This site on an archaeal glutaredoxin poses a mixed chemical problem: acidic and basic side chains lie among aromatic and aliphatic ones, so a binder must cover greasy surface without stranding a charge. All structures and binding effects described here are computed, and none has been measured.

Target sequence: MKAEIWTWRACPYCKKAKQILKKNKIEFTEHVMDHNQAELTKIQHKYDHYTVPIILLGRKFIGGCDELIELEKSGKLN

Starting antibody Fv: VH: QVQLVESGAEVKKPGSSVKVSCKASGGTSDNYLNSWVRQAPGRGLEWMGRFLHMFGIANYAQNFPGRVTITADKSTSTVYMELRSLTSDDTAVYYCARHDPDDATYVWGQGTMVTVSS VL: AIRMTQSPSTLSASVGDRVTITCRASQTIFGYLAWYQQKPGKAPKLLIYDASNLESGVPSRFSGSGSGTEFTLTISSLQPDDFATYYCQQYTSSNSRTFGQGTRLEIK

Folding the sequences together gives this model.
């Protein structure tokens, strides 16, 4: 299972989310959006999620850091 | 293409609960977002929460603390919103909405009138 | 909670008029603001997202502008189909999405 994550560089929740993905041995592609507002706008509208991070697991939208934490706690990461 | 049909109007007493259903037809994806919005007569819109169907994750509005539960039945393509501890302030039309990010569709149900009276 | 205040509450106008509706947030919402149109007995319809982006299928006579705390919806040449109630909505958080109280646009 591979992940995708859209982030800002100075984002504590983004750092936390990446730590959770690494801890669970989930490979991921990071899209750093600090200088790409047009693309971030498209992704935010597509997933109806306007904070960072924005996370996909296995090409499925799951939410942000809070939702990733919930999935880890429930044993649904993998 | 996707159509949402909500359950019929309900009349409830204060202190009771209501569970509104939202059945989808024509949709094939289980990777979608469901949202609930209500509108009191003569008043504005109020967001209640959303449900991320694929992973069973809900986010609830802070102004309904502990009162809202959103669930789904995959076998019937139906999402439910339950609102507990009803008061007359909960009299409203309850709308469900569905967003499928894979094809950028956003559809609404017809609304369910819930009347809370003593 | 972020409060959203619209003005005016009611607006009377004629076909062909240019109309402007404003929305003010109690704190910055950056550009995370949507405009909805609602007709009696029907669900809301999204017009504008992220302050200025037109939703697919929405006529180009609708436009939005603003950032921070002050936003406007403009209809450049009012059509008969545009008589409705309009709501702004902020969505800066997954747990809080607040609508304005609405602006009713009536035929003069």

Binder residues carry H: for the heavy chain or L: for the light, and target residues have no prefix. Numbering runs sequentially along each chain. Each step is compared with the working design, the best so far.

## Step 1: Around His45 and Tyr50

H:His99 hydrogen-bonds to the Lys46 backbone, L:Tyr49 rests on His45, and L:Tyr91 on Tyr50. What would you expect from H:H99R, L:Y49W and L:Y91L?

Prediction: Expect roughly unchanged binding, so the starting design stays. H:Arg99 bonds to the side chain and backbone of His45, L:Trp49 covers Thr41 and His45, and L:Leu91 still meets Tyr50. These may simply be comparable contacts.

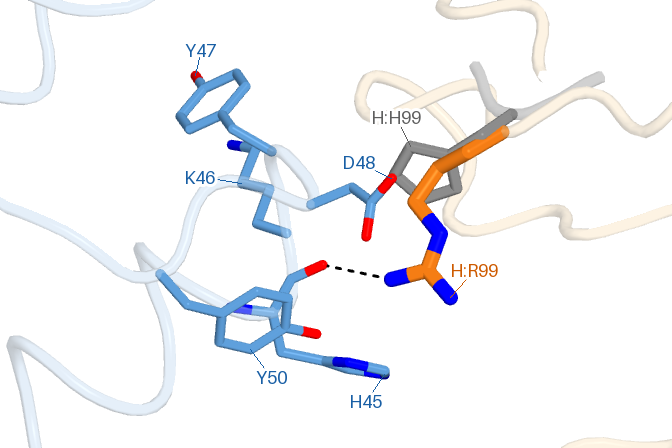
H:H99R near His45, Lys46 and Asp48, with the old side chain gray, the new one orange and target residues blue. Only one of the repeated predictions is pictured each time, with dashes for its possible hydrogen bonds; the text goes by what most predictions agree on, which may be fewer bonds.

## Step 2: Three hydrophobic substitutes

H:Met54 touches Lys60, L:Tyr32 lies against Tyr50, and L:Arg97 holds Asp48 by a salt bridge and a backbone hydrogen bond. How do H:M54Y, L:Y32V and L:R97L alter the interaction?

Prediction: It is diminished, and the swaps are dropped. No reliable pose emerges. Leucine cannot pair with a carboxylate, so losing L:Arg97 is a plausible cause, though not an isolated one.

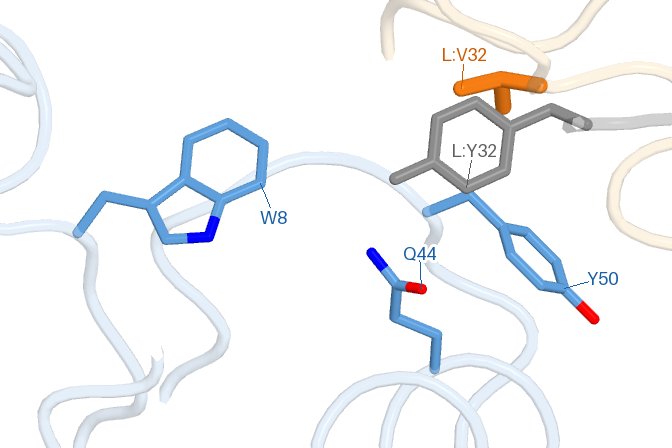
L:Y32V beside Trp8, Gln44 and Tyr50.

## Step 3: Heavy-chain packing

H:Asn31 contacts Lys60, H:Leu33 contacts Phe61, and H:Pro101 sits against Lys46 and Tyr47. Do H:N31V, H:L33R and H:P101I hurt binding?

Prediction: Yes, they hurt, and none is kept. The model cannot place this variant with confidence. Arginine may be too long and charged for the spot beside Phe61.

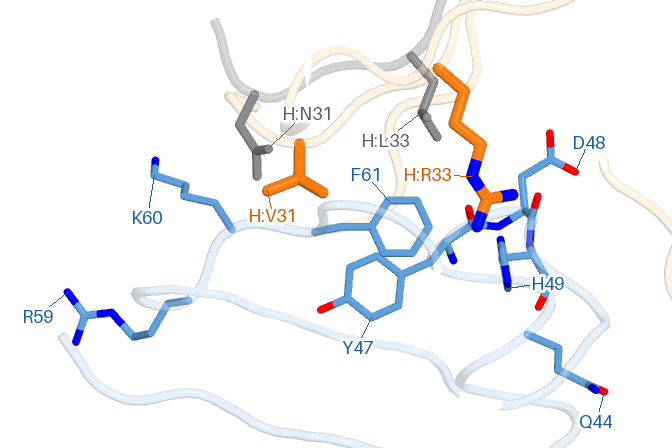
H:L33R and H:N31V overlaid on the earlier pose, near Tyr47, Asp48, Lys60 and Phe61.

## Step 4: The target's loop

H:His99 bonds to the Lys46 backbone, while L:Tyr32 and L:Tyr91 both lean on Tyr50. Suppose H:H99R, L:Y32H and L:Y91K were present. Would the Fv become a poorer binder?

Prediction: No, a far better one, and it becomes the working design. H:Arg99 hydrogen-bonds to the His45 side chain and the backbones of His45 and Lys46. Both light-chain replacements keep touching Tyr50, while L:His32 adds a bond to its backbone and L:Lys91 a salt bridge to Asp48. H:H99R brought no net gain in step 1, so the light-chain swaps, or the combination, probably matter.

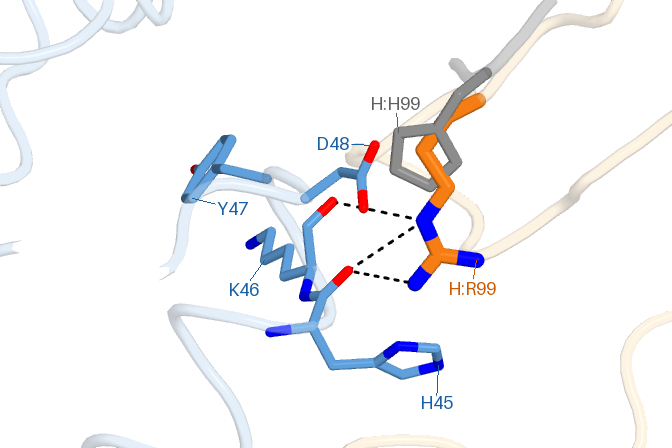
H:H99R beside His45, Lys46, Tyr47 and Asp48.

## Step 5: Proline and phenylalanine

H:Leu33 packs against Phe61, and the framework residue L:Tyr49 against His45. What would you expect from H:L33P and L:Y49F?

Prediction: Expect about the same binding, so the working design stands. Both replacements retain their partners, suggesting that nonpolar contact suffices and the tyrosine hydroxyl contributes little.

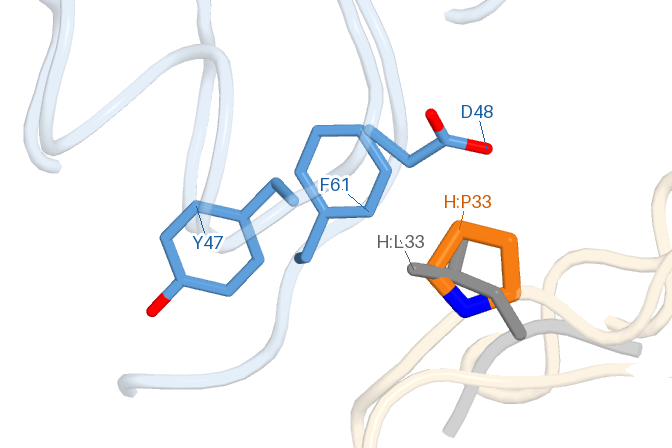
H:L33P near Tyr47, Asp48 and Phe61.

## Step 6: Exchanging basic residues

H:Arg50 hydrogen-bonds to His49, and L:Lys91 pairs with Asp48 while touching Tyr50. How do H:R50K and L:K91R alter the interaction?

Prediction: It is greatly diminished, and both are rejected. H:Lys50 only grazes Asp48 and His49. L:Arg91 bonds to Tyr50 but lacks the salt bridge. The charges are unchanged, so reach and hydrogen-bond geometry are the likely explanation.

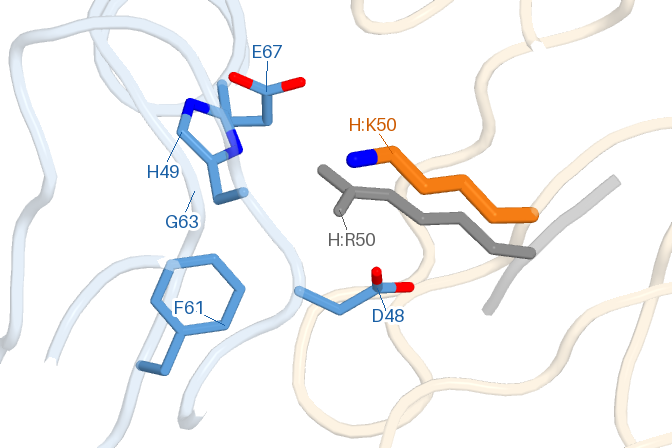
H:R50K near Asp48, His49 and Glu67.

## Step 7: Two charges and a ring

H:Leu33 touches Phe61, H:Arg99 bonds to His45 and the Lys46 backbone, and H:Pro101 contacts Lys46 and Tyr47. Do H:L33R, H:R99D and H:P101Y hurt binding?

Prediction: Yes, badly, and they are discarded. As in the earlier H:L33R variant, no dependable pose is found. Aspartate also cannot donate side-chain hydrogen bonds to backbone carbonyls as arginine can, so there are at least two suspects.

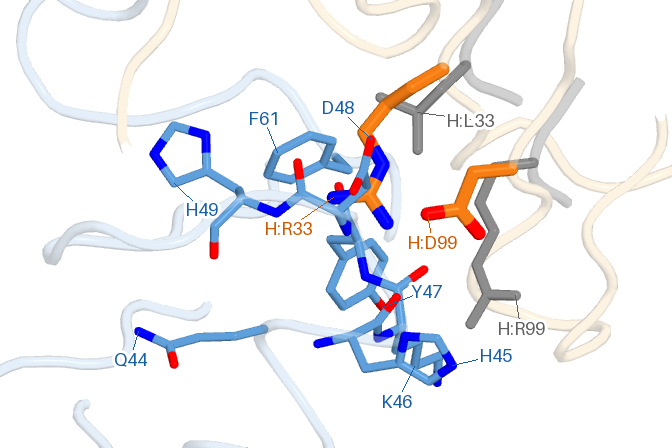
H:L33R and H:R99D overlaid on the earlier pose, near His45, Lys46, Asp48 and Phe61.

## Step 8: Compact side chains

H:Asn31 touches Lys60 and bonds to the Phe61 backbone, L:Tyr49 covers His45, and L:Asp50 meets Thr41. Suppose H:N31V, L:Y49T and L:D50S were present. Would the Fv become a poorer binder?

Prediction: Yes, a poorer one, so nothing changes. H:Val31 keeps only the Lys60 contact, L:Thr49 trades packing for a hydrogen bond to His45, and L:Ser50 hardly reaches the target. Reduced surface coverage probably contributes.

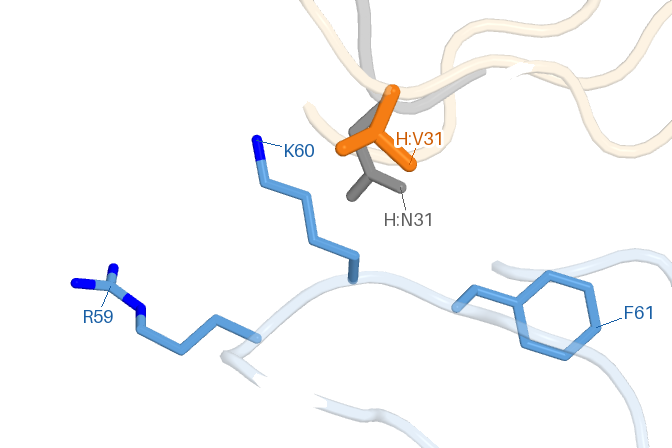
H:N31V beside Arg59, Lys60 and Phe61.

## Step 9: The two CDR2 loops

H:Phe55 lies across Lys60, Ile62 and Leu71, and L:Asp50 touches Thr41. What would you expect from H:F55V and L:D50L?

Prediction: Expect stronger binding, probably, and both are carried forward. H:Val55 still meets Ile62 and Leu71, while L:Leu50 spans Thr41, Gln44 and Tyr50. Leucine plausibly fills this patch without the cost of burying a carboxylate, although the two swaps cannot be separated.

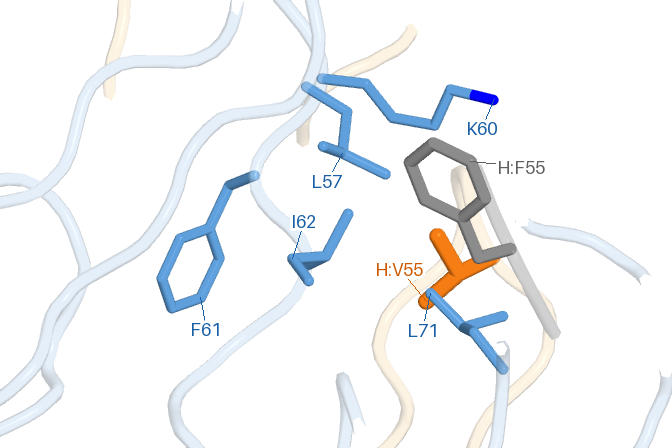
H:F55V near Lys60, Ile62 and Leu71.

## Step 10: CDR-H1 and CDR-H3

H:Asn31 now bonds to the backbones of Arg59 and Phe61, H:Pro101 touches Lys46 and Tyr47, and H:Ala104 has no lasting contact. How do H:N31Y, H:P101F and H:A104Q alter the interaction?

Prediction: It is enhanced, and all three join the working design. H:Tyr31 preserves both backbone bonds and packs against Lys60 and Phe61. H:Phe101 contacts Tyr47 and Phe61, while H:Gln104 reaches Lys46. The rings likely build an aromatic cluster, with glutamine covering the lysine that proline used to touch.

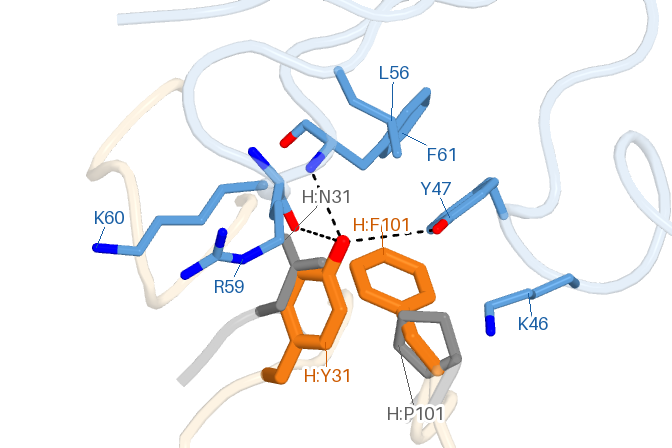
H:N31Y and H:P101F near Lys46, Tyr47, Arg59, Lys60 and Phe61.

## Step 11: Strand and helix contacts

H:Tyr31 engages Arg59, Lys60 and Phe61, while H:Arg99 and L:Tyr49 share His45. Do H:Y31V, H:R99Q and L:Y49S hurt binding?

Prediction: Yes, severely, and they are set aside. H:Val31 retains only Lys60, H:Gln99 leaves His45 for Asp48, and L:Ser49 offers His45 just a hydrogen bond. Losing backbone bonds and packing in two regions probably outweighs a new salt bridge between H:Asp30 and Lys60.

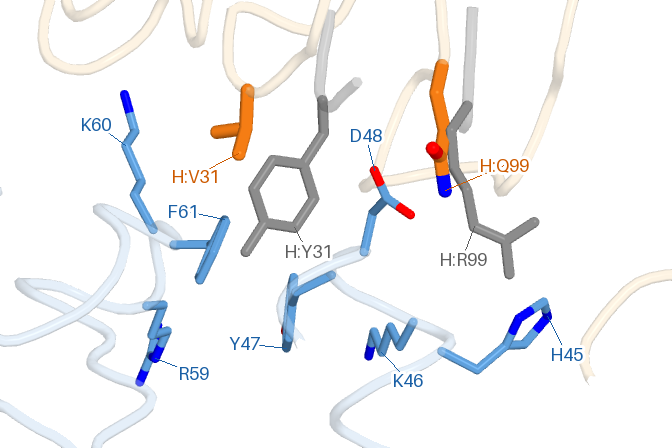
H:Y31V and H:R99Q near His45, Asp48, Arg59, Lys60 and Phe61.

## Step 12: Glutamines and an aspartate

H:Arg50 now forms a salt bridge with Glu67, H:Met54 touches Lys60, and L:Tyr49 rests on His45. Suppose H:R50Q, H:M54D and L:Y49Q were present. Would the Fv become a poorer binder?

Prediction: Yes, a poorer one, and the working design holds. H:Asp54 pairs with Lys60, and L:Gln49 keeps His45 while bonding to Tyr50, but H:Gln50 has no stable partner. The new, possibly exposed, ion pair may not repay the one lost at Glu67.

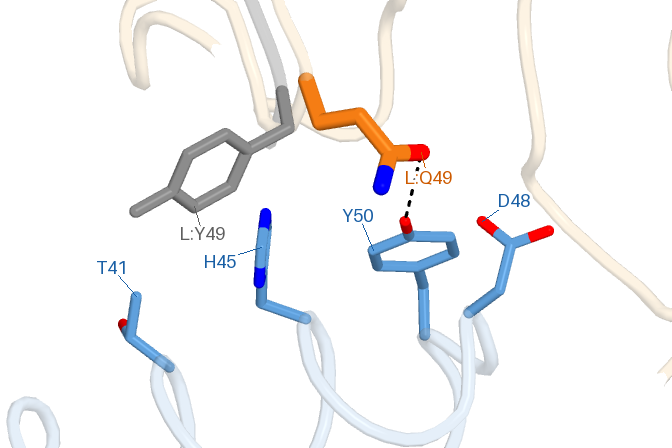
L:Y49Q near Thr41, His45, Asp48 and Tyr50.

## Step 13: Valine and two phenylalanines

H:Asn59 hydrogen-bonds to Glu67, and L:Tyr49 covers His45. L:Leu50 touches Thr41, Gln44 and Tyr50, bonding to the last through its own backbone. What would you expect from H:N59V, L:Y49F and L:L50F?

Prediction: Expect weaker binding, likely, so none is adopted. H:Val59 scarcely meets Glu67. Both phenylalanines preserve the packing, but the backbone bond at L:50 disappears. L:Y49F was tolerated in step 5, which points toward the other two swaps and their missing hydrogen bonds.

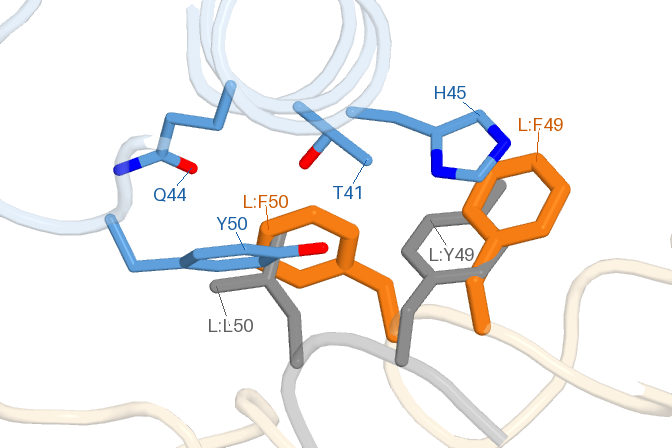
L:L50F and L:Y49F beside Thr41, Gln44, His45 and Tyr50.

## Step 14: Aromatic and basic positions

H:Leu52 contacts Phe61 and Ile62, H:Arg99 bonds to His45, and L:Tyr49 packs against it. How do H:L52A, H:R99W and L:Y49R alter the interaction?

Prediction: They leave its strength about the same and are not retained. H:Ala52 loses contact, while H:Trp99 covers His45 and bonds to the Lys46 backbone. L:Arg49 takes over the His45 hydrogen bonds and pairs with Asp48. The chains appear to exchange roles, with gains perhaps offsetting the lost leucine.

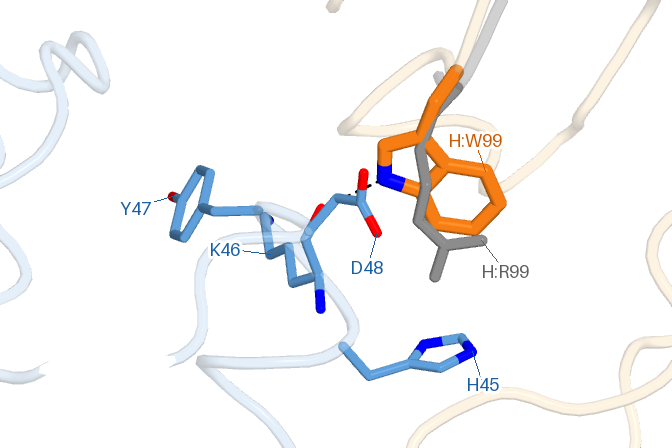
H:R99W beside His45, Lys46, Tyr47 and Asp48.

## Step 15: Lysine, asparagine and alanine

H:Arg50 pairs with Glu67, H:Asp102 brushes Lys46, and L:Leu50 spans Thr41, Gln44 and Tyr50. Do H:R50K, H:D102N and L:L50A hurt binding?

Prediction: Yes, they hurt, and they are left out. Neither H:Lys50 nor H:Asn102 makes a persistent contact, and L:Ala50 only skims Thr41. The lost salt bridge and uncovered patch are both reasonable causes.

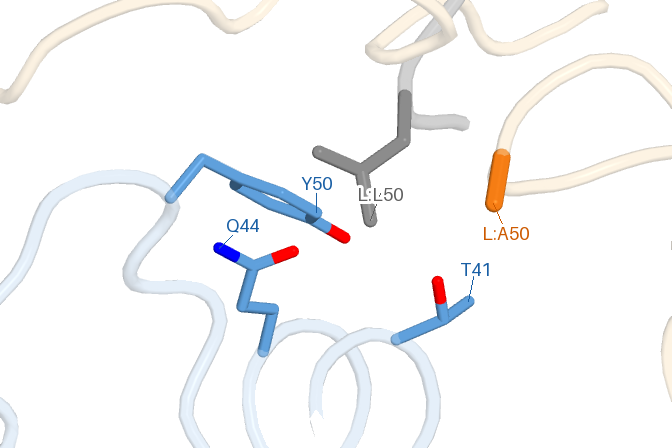
L:L50A near Thr41, Gln44 and Tyr50.

## What this target wants

The best design comes from step 10 and carries H:N31Y, H:F55V, H:H99R, H:P101F, H:A104Q, L:Y32H, L:D50L and L:Y91K. It is predicted to bind far better than the start, with a confidently modelled interface.

Final sequence: VH: QVQLVESGAEVKKPGSSVKVSCKASGGTSDYYLNSWVRQAPGRGLEWMGRFLHMVGIANYAQNFPGRVTITADKSTSTVYMELRSLTSDDTAVYYCARRDFDDQTYVWGQGTMVTVSS VL: AIRMTQSPSTLSASVGDRVTITCRASQTIFGHLAWYQQKPGKAPKLLIYLASNLESGVPSRFSGSGSGTEFTLTISSLQPDDFATYYCQQKTSSNSRTFGQGTRLEIK

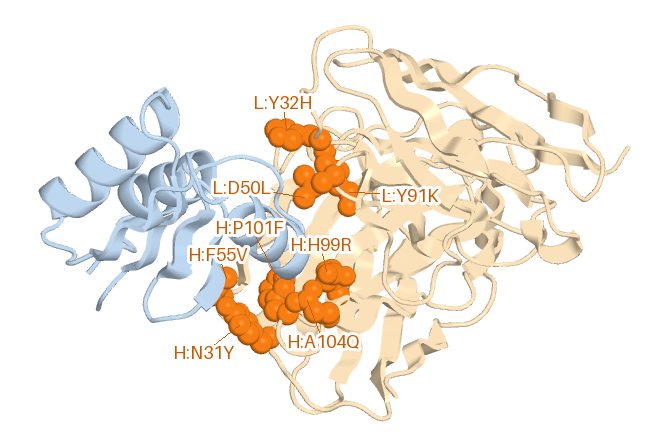
The whole final complex, with the target pale blue, the binder pale orange and side chains that differ from the start as orange spheres.

Because swaps came in groups, individual preferences are inferences. The predictions favor well-placed partners for the target's acids: L:Lys91 and L:Arg97 for Asp48, and H:Arg50 and H:Asn59 for Glu67. His45 suits a hydrogen-bonding arginine together with an aromatic ring, supplied by H:Arg99 and L:Tyr49 or by the alternative arrangement of step 14.

They also favor aromatic side chains at H:31 and H:101 around Tyr47 and Phe61, aliphatic ones at H:55 and H:57 against Ile62, and L:Leu50 and L:His32 beside Tyr50.

The changes to avoid are those recurring in variants with weaker predicted binding: arginine at H:33, valine at H:31, small side chains at L:49 or L:50, and replacement of H:Arg50, even by lysine.